User: What surface of the RNA polymerase sigma factor sigY from Eubacterium does this 69-residue minibinder cover?

Target: MTIDEELVALAKLGEDDAFSKLYASVYKDMYKYAYYMLGDAYDAEDVVSETVLEMYSGIKSLRQNSLFGAWTFKILSNKCKRRRKQYLKKTISLDDEDQNIELYESQCDLELKHDLELALDILSLEEREIVSLSVFCGYNSNEIGEILQIKPATARSKLSRALAKMQRKMKVQF

Starting binder: MSEIRELFSRFFNIFKKFAERGDEFNARIFYRLFLRLYEKYKEEMTEEDRRFFEELKRIMKKELEKISR

Co-folded model of the target and the binder:
Amino acid sequence: MTIDEELVALAKLGEDDAFSKLYASVYKDMYKYAYYMLGDAYDAEDVVSETVLEMYSGIKSLRQNSLFGAWTFKILSNKCKRRRKQYLKKTISLDDEDQNIELYESQCDLELKHDLELALDILSLEEREIVSLSVFCGYNSNEIGEILQIKPATARSKLSRALAKMQRKMKVQF
Amino acid sequence: MSEIRELFSRFFNIFKKFAERGDEFNARIFYRLFLRLYEKYKEEMTEEDRRFFEELKRIMKKELEKISR
Repeated sequence: MTIDEELVALAKLGEDDAFSKLYASVYKDMYKYAYYMLGDAYDAEDVVSETVLEMYSGIKSLRQNSLFGAWTFKILSNKCKRRRKQYLKKTISLDDEDQNIELYESQCDLELKHDLELALDILSLEEREIVSLSVFCGYNSNEIGEILQIKPATARSKLSRALAKMQRKMKVQF
Repeated sequence: MSEIRELFSRFFNIFKKFAERGDEFNARIFYRLFLRLYEKYKEEMTEEDRRFFEELKRIMKKELEKISR
């Protein structure tokens, strides 16, 4: 991930144009991560919005501007994990109805292949997170290590095992 | 202008930047964020604050409908 540290400094000073440019530089990866973690485009947008509010409120507390990307994804990861653990009580409730389902659907046409969704569902929460960061967001093991606060070698090992589990599952469905 | 209305205005302005560029996805993200801000502060809002929020919300909904076509 490529982060402009000067934009971070300006956003910390309250410059909203700088904040919006920082957001624009990471939102696609944030959405991809959330989408593959949650399996639902609506929930992914909701979690991204929640994350962006926390980024805005908390950016002044970020001690090292170079850590903006990892910091952002730590926030997002925690919210996705909490949302996923709550899926027995689905959050697609009627409370969201007036915020707009019709406006949302044109952006929600990302198709998650059924077979891929099933393969992702066999993974533990931690395994799904690593696959989402590596395979779908394109982060290397050093970047994943910063986001998850683990050694890069650990990230590579966990990714390899997770992919093997997925491959075995998907062979049944190919 | 109250601090609450100023905060609503700042997020409305970011929303407008994305909406003016036709960036429906990011306009929608900041619309959702604007609504979450309401939920966070609704117990502290005056009637004037509430009317300000509702007017901006109405404008944002119309702008989103325009760019989703």

Advisor: It covers a mostly helical surface where tyrosines and the aliphatic V48, V52 and L53 lie among the acidic D16, D17, E45, D46 and E50. Every structure and outcome here is computed, not measured. Each variant is compared with the incumbent, the best design so far.

User: Binder F18, in helix 1, rests against target Y23. Is binding predicted to improve with F18→M?

Advisor: No, it is about the same. Methionine still meets Y23, so an aromatic ring seems optional, though binder R32 loses touch with target S49. F18 stays.

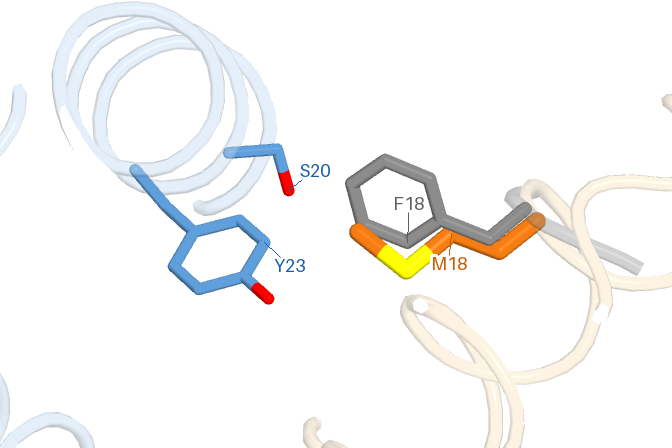
F18→M near target S20 and Y23, with the old side chain gray, the new one orange and target residues blue. Dashes in these pictures mark polar contacts in a single prediction; a bond that most other predictions lack is treated as absent in the text.

User: Binder K17, in helix 1, forms a salt bridge with target D17. Does K17→I do anything to predicted binding?

Advisor: Yes, it weakens it greatly, and no reliable pose emerges. Isoleucine cannot pair with a carboxylate, which probably explains the loss.

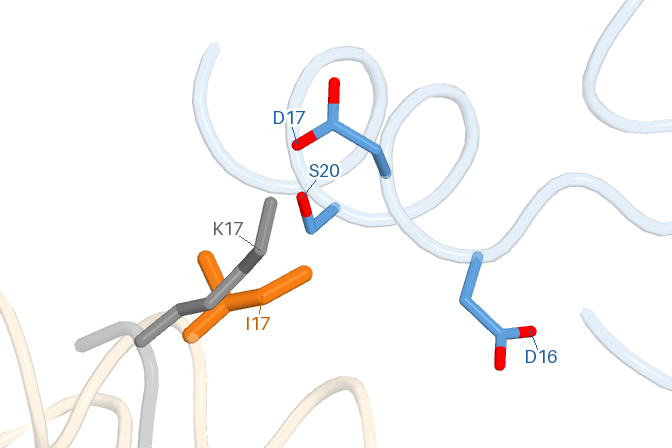
K17→I near target D16, D17 and S20.

User: In helix 2, binder L33 lies against target V52 and L53, and its backbone hydrogen-bonds to S49. Is L33→Y predicted to be better, worse or the same?

Advisor: Much worse, with the binder's placement uncertain. Tyrosine may be too bulky for a position so close to the target helix.

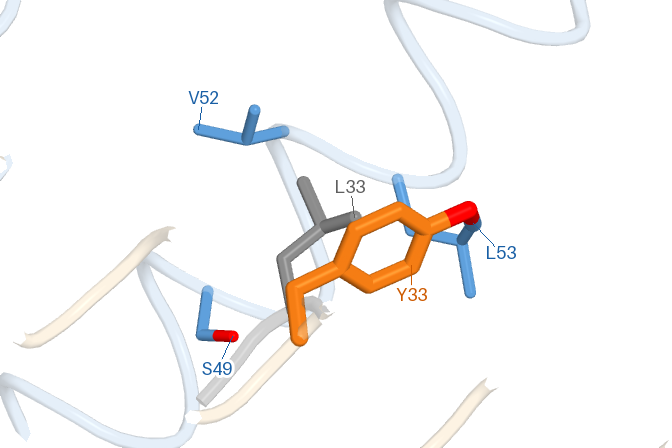
L33→Y near target S49, V52 and L53.

User: Binder F30, in helix 2, contacts target Y23 and V52. Does F30→W reduce predicted binding?

Advisor: Yes, it reduces it, and the complex is no longer modelled with confidence. The larger ring may be hard to accommodate in this design.

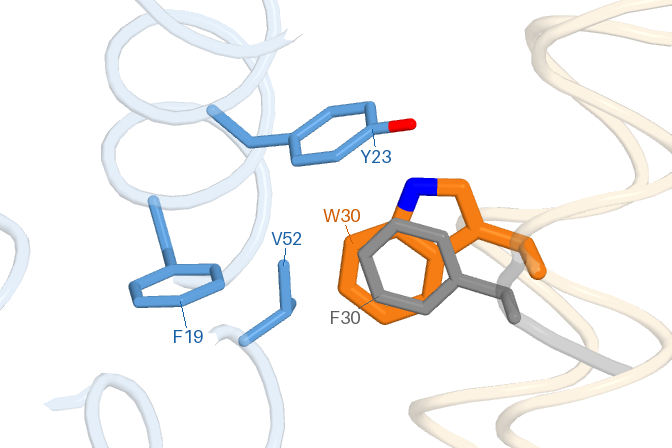
F30→W near target F19, Y23 and V52.

User: Binder F11, in helix 1, sits against target L53 and Y56. Should the binder do better with F11→L?

Advisor: No, it is predicted to do far worse, without a dependable pose. Leucine is also hydrophobic, so phenylalanine's reach or flat face is probably what matters.

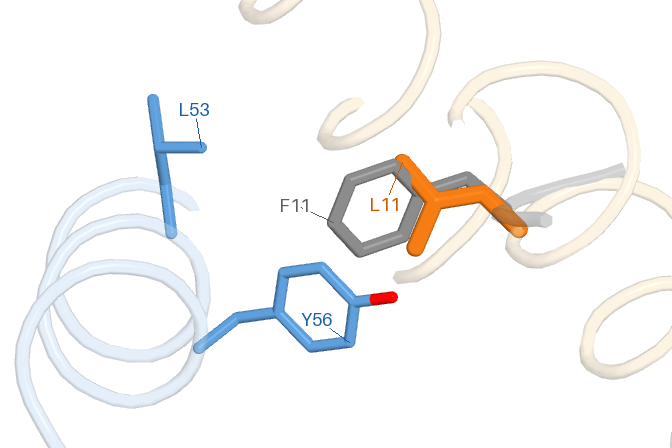
F11→L near target L53 and Y56.

User: Binder R36, in helix 2, forms salt bridges with target D46 and E50. Does R36→H change predicted binding at all?

Advisor: Yes, it strengthens it greatly, and this variant becomes the incumbent. Histidine hydrogen-bonds to D46 and nestles against S49 and E50. Binder L37 now reaches target L53, while binder R32 loses its contact with S49 and L33 its hydrogen bond. A compact polar ring may seat the helix well enough to outweigh the lost salt bridges.

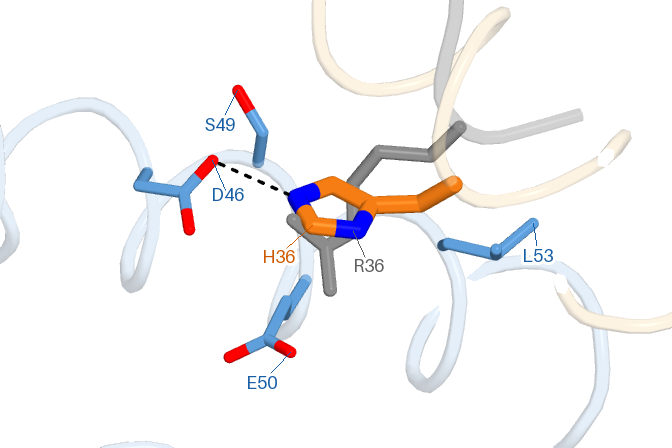
R36→H near target D46, S49, E50 and L53.

User: With H36 in place, binder R32 in helix 2 leans on target Y42 and pairs with E45. How does R32→F compare with the incumbent?

Advisor: Its predicted binding is much worse, and no convincing pose is found. A nonpolar ring cannot replace the salt bridge and probably suits these acidic surroundings poorly.

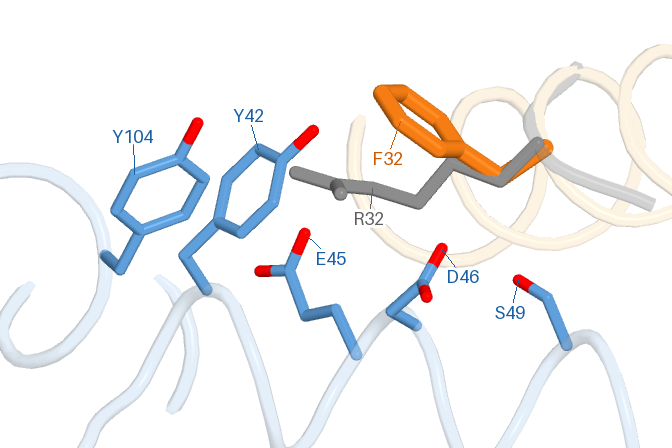
R32→F, laid onto the earlier design's pose, near target Y42, E45, D46, S49 and Y104.

User: Binder F11 still contacts target L53 and Y56. Does F11→L reduce predicted binding in the H36 background?

Advisor: Yes, sharply, and again the pose is unresolved. The repeat supports the idea that this patch needs more than leucine offers.

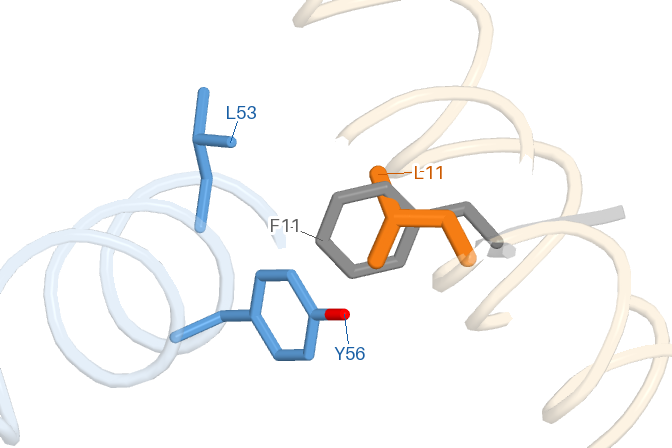
F11→L near target L53 and Y56.

User: Binder L33 still touches target V52 and L53. Is binding expected to be better with L33→A?

Advisor: Yes, better, and A33 joins H36 in the incumbent. Alanine gives up those contacts and sits against target S49. Together with the tyrosine result, this suggests that space is tight and a small side chain lets the helices settle together.

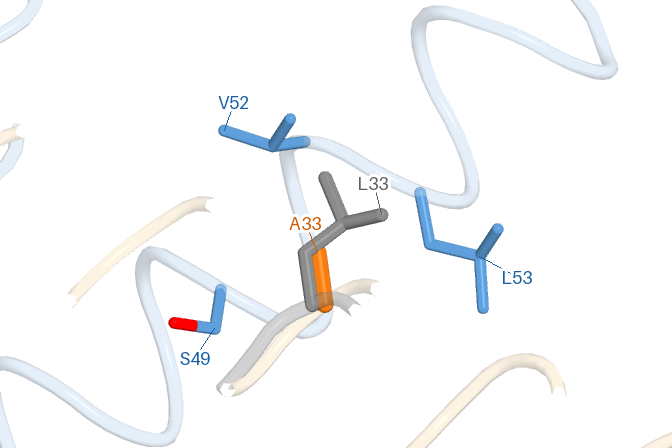
L33→A near target S49, V52 and L53.

User: Binder N26, in helix 2, hydrogen-bonds to target Y23 and touches both Y23 and Y27. Does N26→L affect predicted binding?

Advisor: Yes, it weakens it severely. Leucine touches both tyrosines and target A24, but the hydrogen bond is gone. Binder F18 also parts from Y23, and binder I29 no longer packs against target S49. Asparagine's amide probably helps position its neighbours.

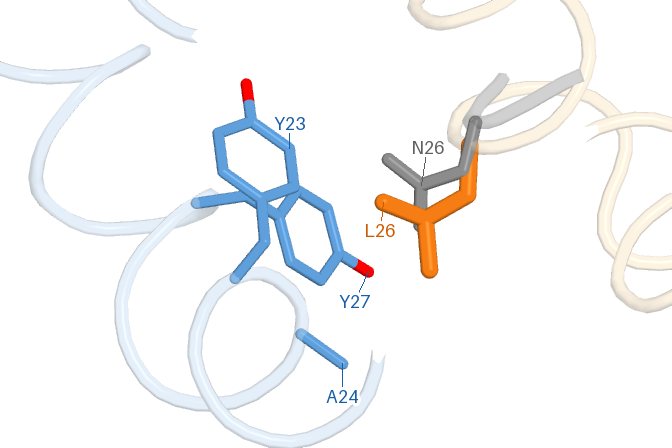
N26→L near target Y23, A24 and Y27.

User: Binder F30 now contacts target F19 as well as Y23 and V52. Is F30→I better, worse or the same in the predictions?

Advisor: About the same, so F30 stays. Isoleucine only grazes V52, suggesting that the ring's contacts are dispensable in this incumbent.

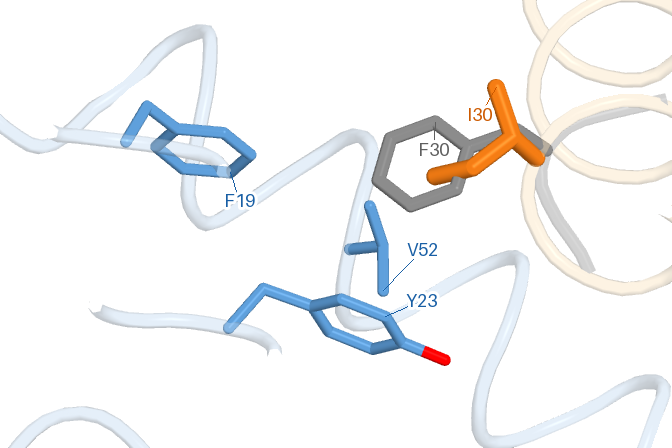
F30→I near target F19, Y23 and V52.

User: Binder R10, in helix 1, pairs with target D16 and hydrogen-bonds to Y56 and the backbone of loop residue G14. Does R10→D lower predicted binding?

Advisor: No, it roughly holds, and R10 stays. Aspartate touches Y56 and keeps a hydrogen bond to it, but loses the G14 and D16 links, and binder I14 leaves D16 too. Positive charge appears unnecessary here.

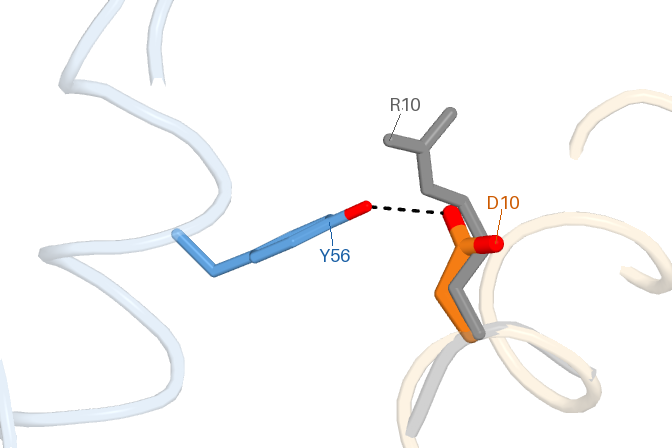
R10→D near target Y56, with the old binder laid onto the new pose.

User: Back at binder F30, against target F19, Y23 and V52, does F30→K improve predicted binding?

Advisor: No, it is far worse, with no trustworthy pose. Since isoleucine is tolerated, the likely problem is a charge placed among hydrophobic groups.

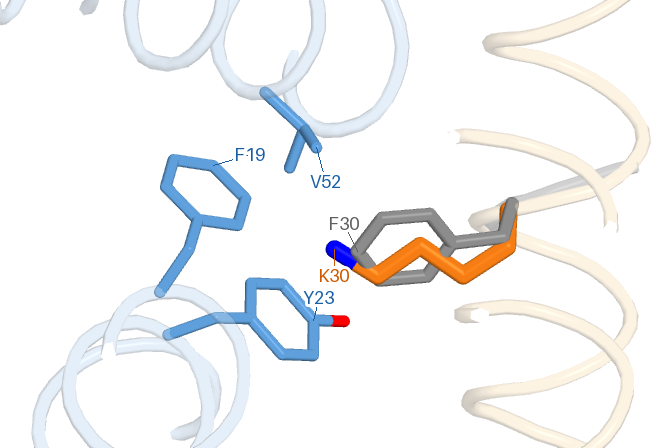
F30→K near target F19, Y23 and V52.

User: With H36 and A33 present and binder F30 on that same patch, does F30→W do anything to predicted binding?

Advisor: Not really, it is neutral, and F30 stays. Tryptophan keeps all of phenylalanine's partners, and binder K40 gains a hydrogen bond to target S57. The incumbent may have more room than the starting design, though this cannot be credited to either H36 or A33 alone.

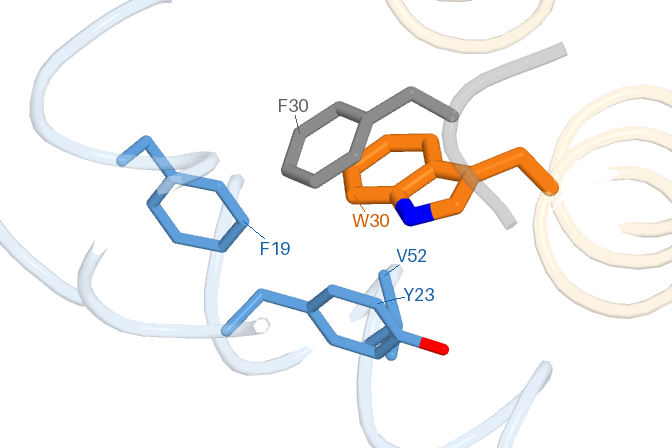
F30→W near target F19, Y23 and V52.

User: Binder R10 retains its links to target G14, D16 and Y56. Where do the predictions put R10→L relative to the incumbent?

Advisor: Far below it. Leucine touches D16 and Y56 without hydrogen bonding, while binder L7 gains contact with Y56 and binder I14 leaves D16. Arginine and aspartate both hydrogen-bond to Y56, so that bond, or polarity generally, may be what counts.

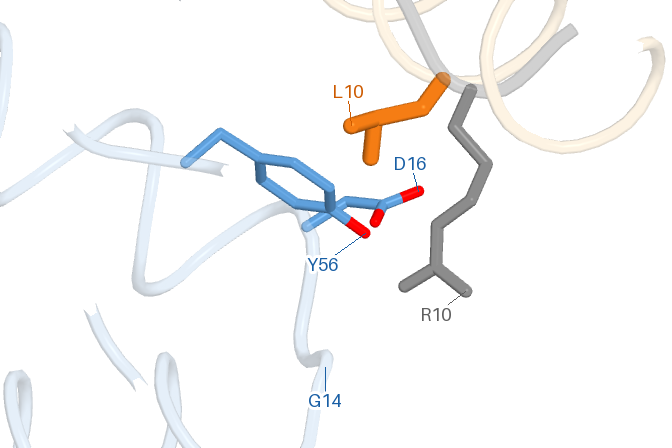
R10→L near target G14, D16 and Y56.

User: Binder R28, in helix 2, forms a salt bridge with target E45. Does R28→K reduce predicted binding?

Advisor: No, it holds about level, and R28 stays. Lysine makes no lasting target contact, so this bridge seems expendable, perhaps because binder R32 also pairs with E45.

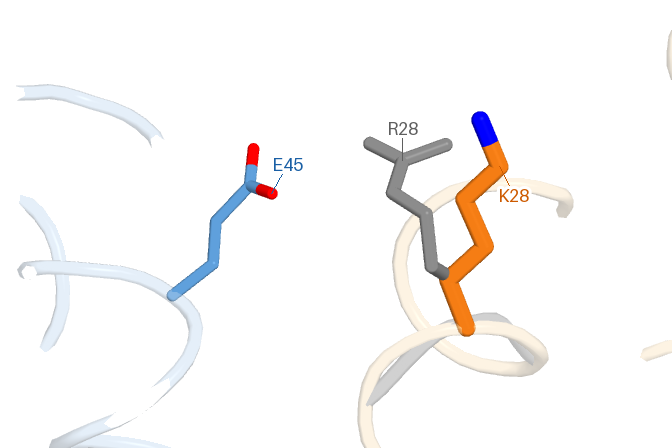
R28→K near target E45.

User: Binder I29, in helix 2, fits among target Y23, E45, V48 and S49, with a backbone hydrogen bond to S49. Is I29→K expected to bind better?

Advisor: No, much worse, and its position on the target is uncertain. Despite the nearby E45, lysine probably trades snug hydrophobic packing for a partly buried charge.

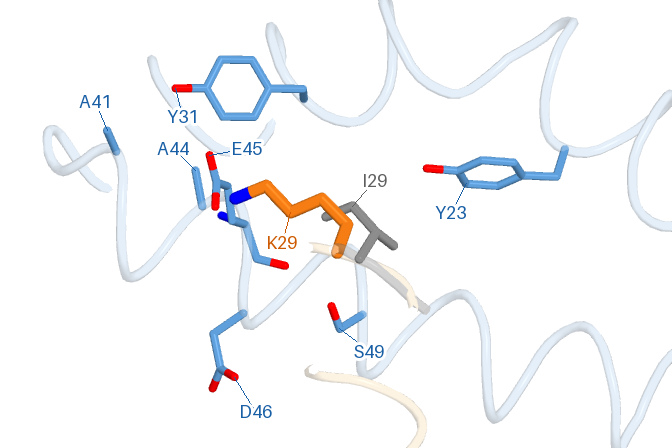
I29→K, laid onto the earlier design's pose, near target Y23, Y31, A41, A44, E45, D46 and S49.

User: Binder F25, in helix 2, lies against target Y27, Y31 and E45. Does F25→E alter predicted binding?

Advisor: Yes, it weakens it. Glutamate keeps only Y27, and binder I29 no longer packs against target S49. Lost aromatic packing and repulsion from E45 could both contribute.

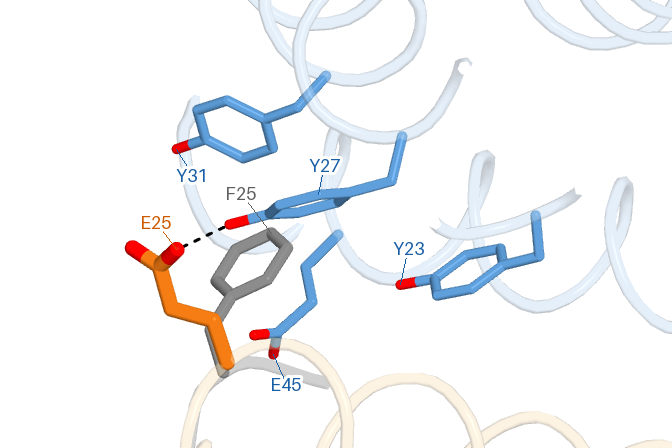
F25→E near target Y23, Y27, Y31 and E45.

User: Which design is best overall?

Advisor: The one carrying R36→H + L33→A. It is predicted to bind far better than the start, with a confidently modelled interface.

Final binder: MSEIRELFSRFFNIFKKFAERGDEFNARIFYRAFLHLYEKYKEEMTEEDRRFFEELKRIMKKELEKISR

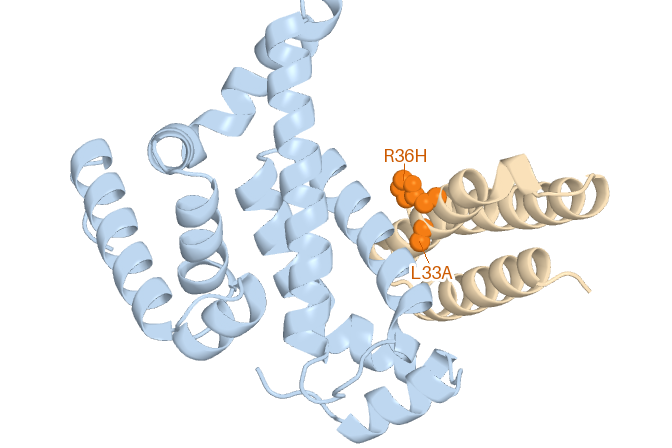
The final complex, with the target pale blue, the binder pale orange and the side chains that differ from the start as orange spheres.

User: What does this target want from a binder?

Advisor: The predictions favor hydrophobic anchors: phenylalanine at binder position 11 against target L53 and Y56, phenylalanine at 25 against Y27 and Y31, and isoleucine at 29 beside Y23 and V48. Among polar contacts, they favor binder K17 paired with target D17, R32 with E45, N26 hydrogen-bonded to Y23, and a residue at 10 that can hydrogen-bond to Y56. Facing target S49, they prefer compact side chains, alanine at 33 and histidine at 36.

Binder position 18 accepts methionine, 28 accepts lysine, and 30 accepts isoleucine or tryptophan once H36 and A33 are present. The predictions argue against bulk at 33, leucine at 11, charge at 25, 29 or 30, and nonpolar replacements at 10, 17, 26 or 32.